Interviewer: What is the target?

Designer: The bacterial nucleoid-associated protein BWY75_02974, or possibly one domain of it. The site is a largely hydrophobic helical surface with an adjoining C-terminal loop. Every structure and effect on binding here is a prediction model's presumably reasonable guess, and none is measured.

Interviewer: The target sequence is MQPDFEQIMRSMSKAQEQLMKVQGELSNTVVEGQAGGGAVKITCNGEFSFKSLKIKPEAVDLSDLSMLEDLILAAVNDASRKAKEAGEEKMKSSMSGIPMPPGLF

The starting binder, a nanobody, is QVQLQESGGGLVQAGGSLRLSCAASGSISTSAILGWYRQAPGKQRELVAVIRRGTAHYADSVKGRFTISRDNAKNTVYLQMDSLRPEDTAVYYCNALEIFGSLGNYWGQGTQVTVSS

Numbering runs sequentially along each chain, with no antibody scheme. How do they meet?

Designer: The binder's framework and CDR2 cover the target's Phe5, Ile8, Met9 and Met12, while CDR3 lies along Ala15, Gln16 and Leu19. The binder's Tyr37, Asn95 and Asn105 hydrogen-bond to the target's Gln16. Each mutant is compared with the parent, the best design so far.

Interviewer: What about proline in place of Leu103 in the binder's CDR3?

Designer: The leucine rests against the target's Leu19, Met91 and Met95. The mutant is level with the parent by the score and is not kept. Proline retains only Met91, so the leucine's full reach seems dispensable.

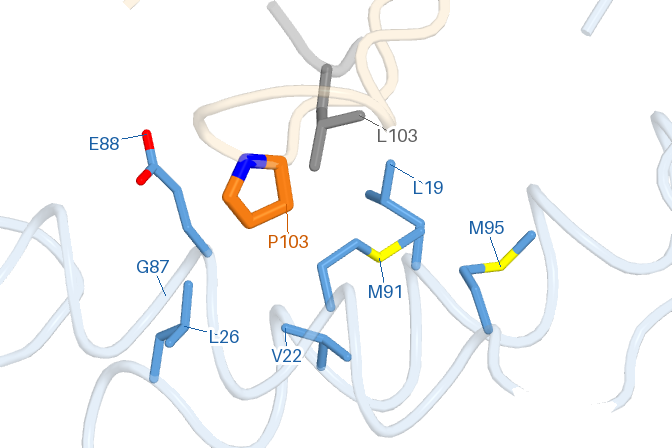
Proline (orange) in place of Leu103 (gray), with target residues in blue, including Leu19, Met91 and Met95. Throughout, dashed lines are the polar contacts of just the one model drawn; a bond that most other predictions lack is treated as absent in the text.

Interviewer: And asparagine in place of Arg52, with aspartate in place of Gly104?

Designer: Arg52, in CDR2, lies against the target's Leu104 and Phe105 and hydrogen-bonds to the Leu104 backbone. The binder's Gly104 grazes the target's Leu19. This mutant is predicted to bind more weakly. Asparagine keeps the Leu104 contact but loses the bond and Phe105, while aspartate still only grazes Leu19. The shorter reach at 52 may be responsible, but neither mutation is isolated.

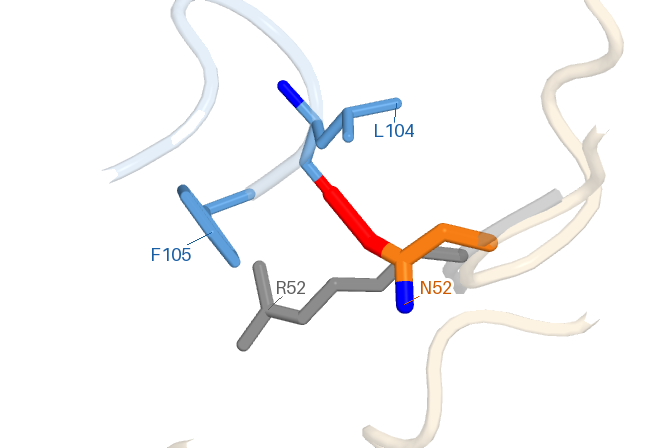
Asparagine in place of Arg52, beside the target's Leu104 and Phe105.

Interviewer: How about isoleucine in place of Ala59 and tryptophan in place of Ile99?

Designer: Ala59, in CDR2, touches the target's Phe5, and Ile99, in CDR3, meets its Ala15, Met95 and Met100. The prediction is essentially unchanged, so the parent stays. Isoleucine keeps Phe5, and tryptophan trades the target's Met95 for Leu19, Ile98 and Pro101. Broader contact brings no evident gain.

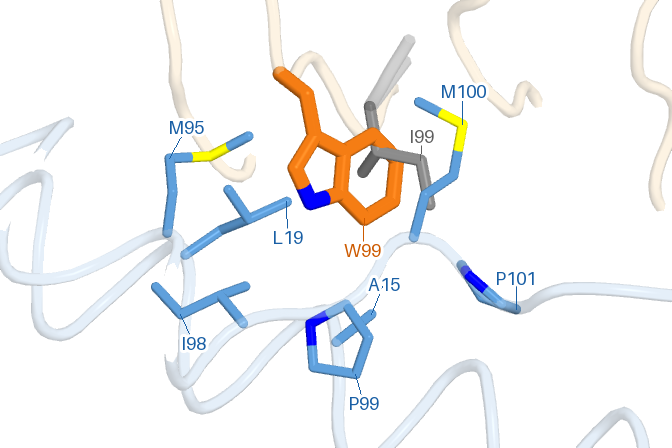
Tryptophan in place of Ile99, with the target's Ala15, Leu19, Ile98, Met100 and Pro101.

Interviewer: Glutamine in place of Ala59, together with lysine in place of Leu97?

Designer: Ala59 touches the target's Phe5, and Leu97, in CDR3, sits against its Met12 and Gln16. The pair comes out far behind in the prediction, with no reliable placement on the target. Burying a charge beside methionine would be costly, though the glutamine could also contribute.

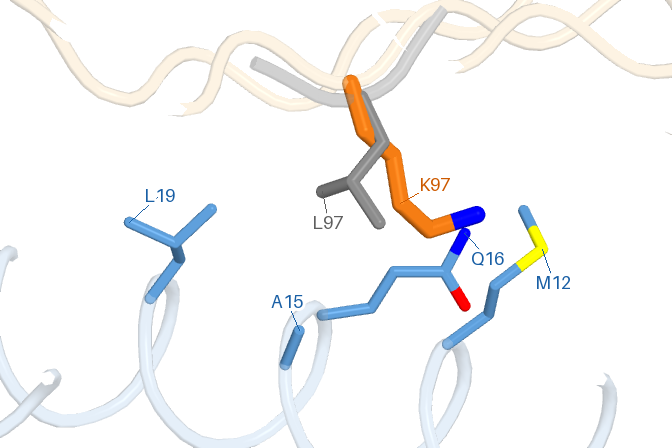
Lysine in place of Leu97, overlaid on the parent's pose near the target's Met12 and Gln16.

Interviewer: What does glutamate in place of Gly54 do?

Designer: This CDR2 glycine has no consistent contact with the target. Predicted binding is about the same, and the mutation is dropped. Glutamate finds no steady partner either, presumably remaining in solvent.

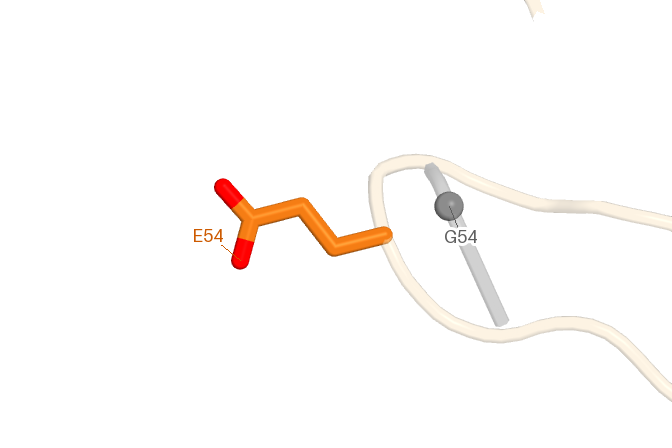
Glutamate in place of Gly54, with no target residue close enough to draw.

Interviewer: Take phenylalanine in place of Arg52 and glycine in place of Leu103.

Designer: Arg52 holds the target's terminal loop, and Leu103 meets its Leu19, Met91 and Met95. The mutant is far inferior by the score, and its position is uncertain. Phenylalanine cannot supply arginine's hydrogen bond, and glycine removes a hydrophobic side chain while loosening CDR3. Either or both could matter.

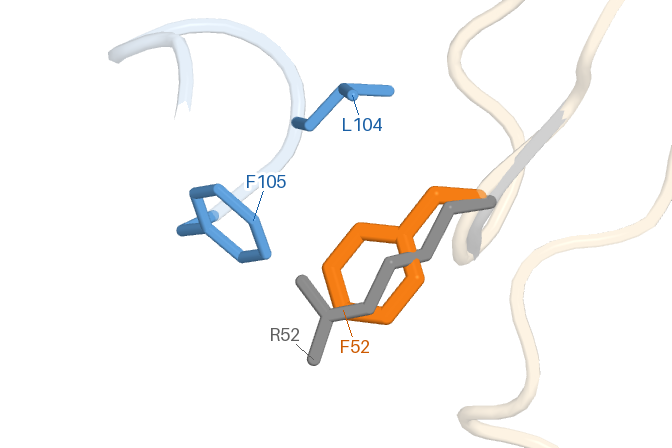
Phenylalanine in place of Arg52, overlaid on the parent's pose by the target's Leu104 and Phe105.

Interviewer: And lysine in place of Leu97, now with leucine in place of Ile99?

Designer: Leu97 contacts the target's Met12 and Gln16, and Ile99 its Ala15, Met95 and Met100. Together the mutations are predicted to weaken binding greatly, leaving no trustworthy pose. Both mutants containing Lys97 fare this way, which casts suspicion on the charge without isolating it.

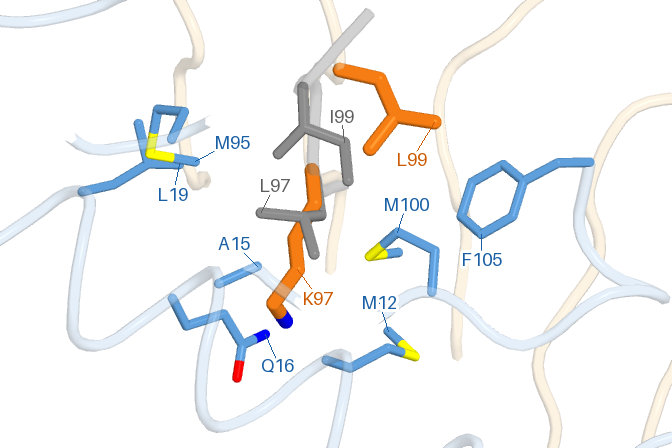
Lysine in place of Leu97 and leucine in place of Ile99, overlaid on the parent's pose near the target's Met12, Ala15 and Gln16.

Interviewer: What about glycine in place of Asn105 alone?

Designer: This CDR3 asparagine lies against the target's Gln16 and hydrogen-bonds to it. The mutant is predicted to bind much more weakly, and the model cannot place it with confidence. Losing the amide may matter, as may glycine's flexibility.

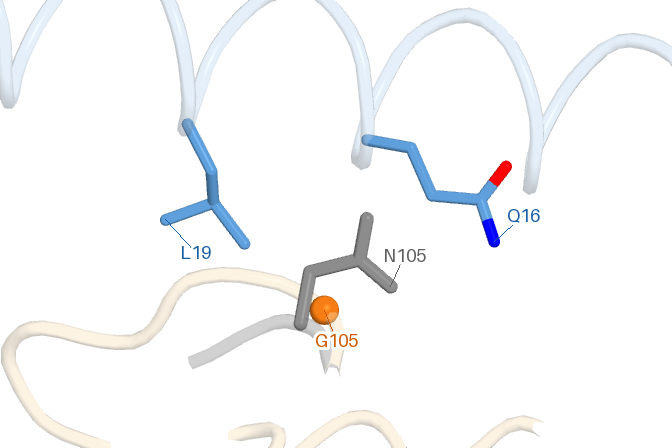
Glycine in place of Asn105, overlaid on the parent's pose near the target's Gln16 and Leu19.

Interviewer: Isoleucine in place of Val50, plus tyrosine in place of Asn105?

Designer: Val50, in CDR2, touches the target's Met12, and Asn105 bonds to its Gln16. This one falls far behind in the prediction, without a dependable pose. Both side chains grow, so crowding is plausible, as is the loss of asparagine's bond.

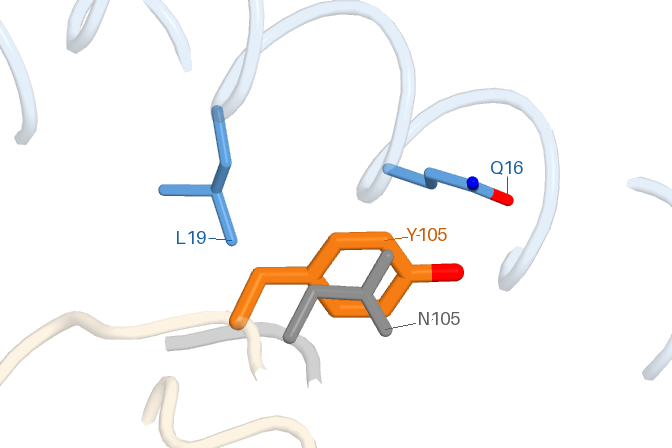
Tyrosine in place of Asn105, near the target's Gln16 and Leu19.

Interviewer: How does leucine in place of Asn95 fare?

Designer: Asn95, at the base of CDR3, hydrogen-bonds to the target's Gln16. Leucine is predicted to weaken binding sharply, and no convincing complex emerges. It is similar in size but nonpolar, so it probably deprives Gln16 of a bonding partner.

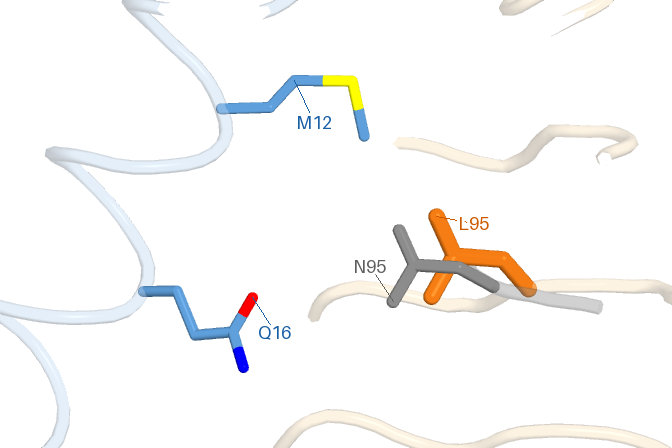
Leucine in place of Asn95, near the target's Met12 and Gln16.

Interviewer: And arginine in place of His57?

Designer: This CDR2 histidine rests on the target's Phe5 and Ile8. The two designs are about even by the score, so histidine stays. Arginine keeps those contacts and bonds to the target's Pro3 backbone, while the binder's Arg52 loses the target's Phe105. The gains and losses may cancel.

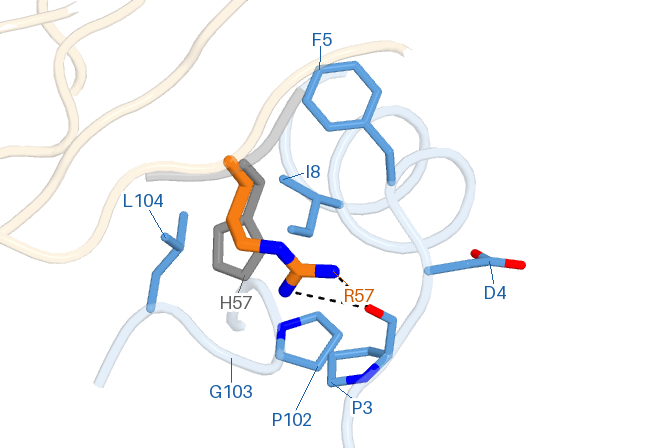
Arginine in place of His57, with the target's Pro3, Phe5 and Ile8.

Interviewer: What about phenylalanine in place of Asn95?

Designer: Again the asparagine's bond to the target's Gln16 is at stake. The mutant is inferior by the score. The ring reaches the target's Met12, as the binder's Leu47 now does, but the bond is gone. Both replacements suggest that this position needs polarity. The new packing may explain why phenylalanine costs less than leucine.

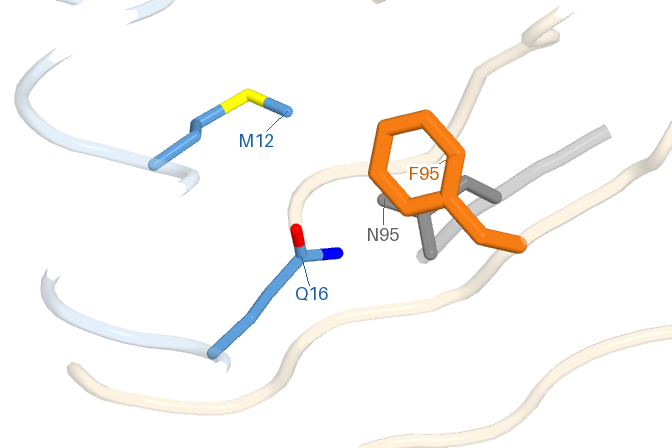
Phenylalanine in place of Asn95, beside the target's Met12 and Gln16.

Interviewer: Leucine in place of Ile99, with tyrosine in place of Phe100?

Designer: In CDR3, Ile99 meets the target's Ala15, Met95 and Met100, and Phe100 meets its Phe105. The mutant comes out ahead in the prediction and becomes the parent. Leucine touches the target's Ala15 and Phe105, while tyrosine only brushes Phe105. The binder's Val50 gains the target's Leu104, and its Leu103 gains the target's Gly87. The interface may settle more snugly, but neither mutation can be credited alone.

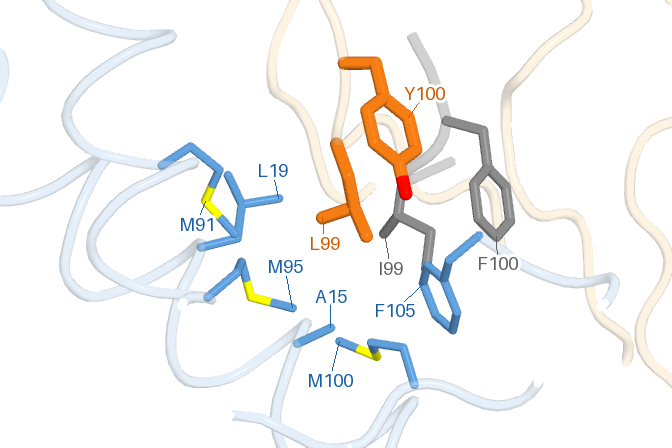
Leucine in place of Ile99 and tyrosine in place of Phe100, with the target's Ala15, Met95, Met100 and Phe105.

Interviewer: On that parent, tyrosine in place of Arg52 and tyrosine in place of Asn105?

Designer: Arg52 now bonds to the backbone of the target's Leu104 and Phe105, while Asn105 only skims its Gln16 and Leu19. Much weaker binding is predicted, with no credible pose. The rings may fit poorly where flexible or small polar side chains sit, though their effects cannot be separated.

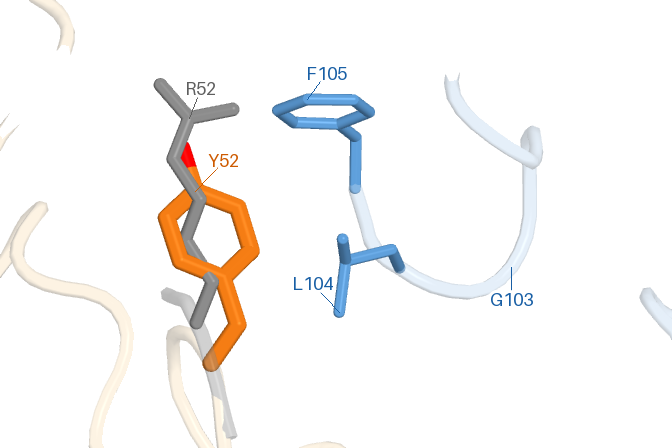
Tyrosine in place of Arg52, near the target's Gly103, Leu104 and Phe105.

Interviewer: Serine in place of Ala59, and arginine in place of Ser102?

Designer: Ala59 touches the target's Phe5, and Ser102, in CDR3, just reaches its Lys84. The score hardly moves, and neither mutation is kept. Serine preserves the Phe5 contact. Arginine finds no steady partner, perhaps because Lys84 is also positive.

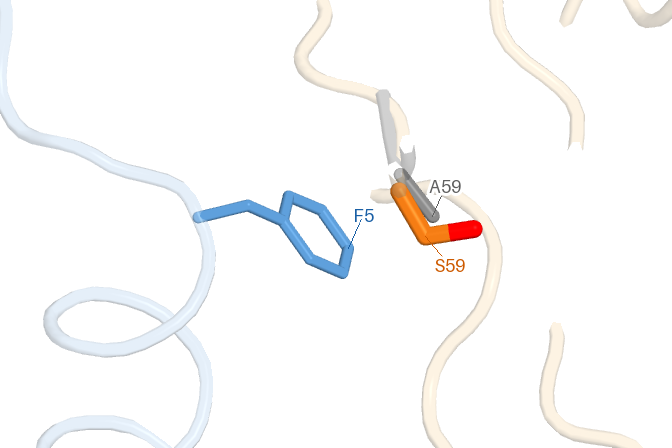
Serine in place of Ala59, beside the target's Phe5.

Interviewer: And tyrosine in place of Ser102?

Designer: The serine has only that faint contact with the target's Lys84. Tyrosine is predicted to strengthen binding, and this mutant becomes the parent. Its ring lies against the target's Phe48 and the Lys84 side chain, probably covering nonpolar surface that serine is too short to reach.

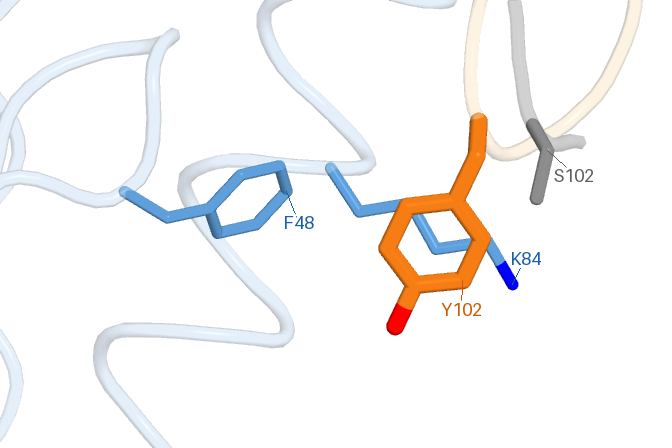
Tyrosine in place of Ser102, with the target's Phe48 and Lys84.

Interviewer: What about leucine in place of Gly101?

Designer: This CDR3 glycine's backbone hydrogen-bonds to the target's Glu88. The mutant comes out behind in the prediction and is dropped. Leucine only grazes the target's Lys84 and Glu88, the bond disappears, and the binder's Tyr102 loses the target's Phe48. Glycine likely permits a close approach that leucine obstructs.

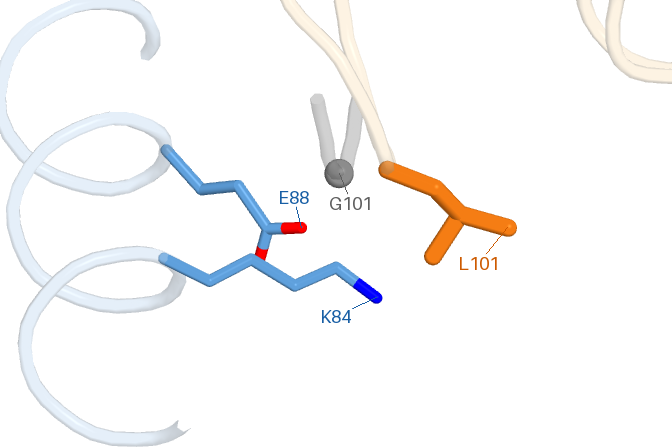
Leucine in place of Gly101, near the target's Lys84 and Glu88.

Interviewer: Which design is best overall?

Designer: The one carrying Leu99, Tyr100 and Tyr102. It is far superior to the start by the score, although its predicted interface is only moderately confident.

Its sequence is QVQLQESGGGLVQAGGSLRLSCAASGSISTSAILGWYRQAPGKQRELVAVIRRGTAHYADSVKGRFTISRDNAKNTVYLQMDSLRPEDTAVYYCNALELYGYLGNYWGQGTQVTVSS

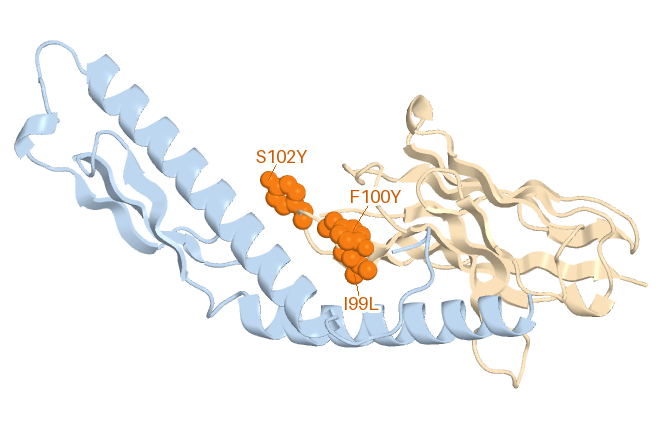
The final complex, with the target pale blue, the binder pale orange and the changed side chains as orange spheres.

Interviewer: So what does this target want from a binder?

Designer: The predictions favor hydrophobic cover around a polar center. The binder's Ile33, Leu47, Val50 and Leu97 cover the target's Met9 and Met12, while its Tyr37 and Asn95 hydrogen-bond to the target's Gln16. In CDR3, they favor Leu99 paired with Tyr100, glycine at 101 for the backbone bond to the target's Glu88, and tyrosine at 102 against its Phe48 and Lys84.

Arg52 and Asn105 look worth keeping, although in the final model the arginine touches the target's Leu104 without a hydrogen bond, and the asparagine has no firm contact. Binder positions 54, 57, 59 and 103 tolerate some change without evident gain. The predictions disfavor nonpolar residues at 95, leucine at 101 and glycine at 105. On evidence from paired mutations only, they also argue against lysine at 97 and aromatic rings at 52 or 105.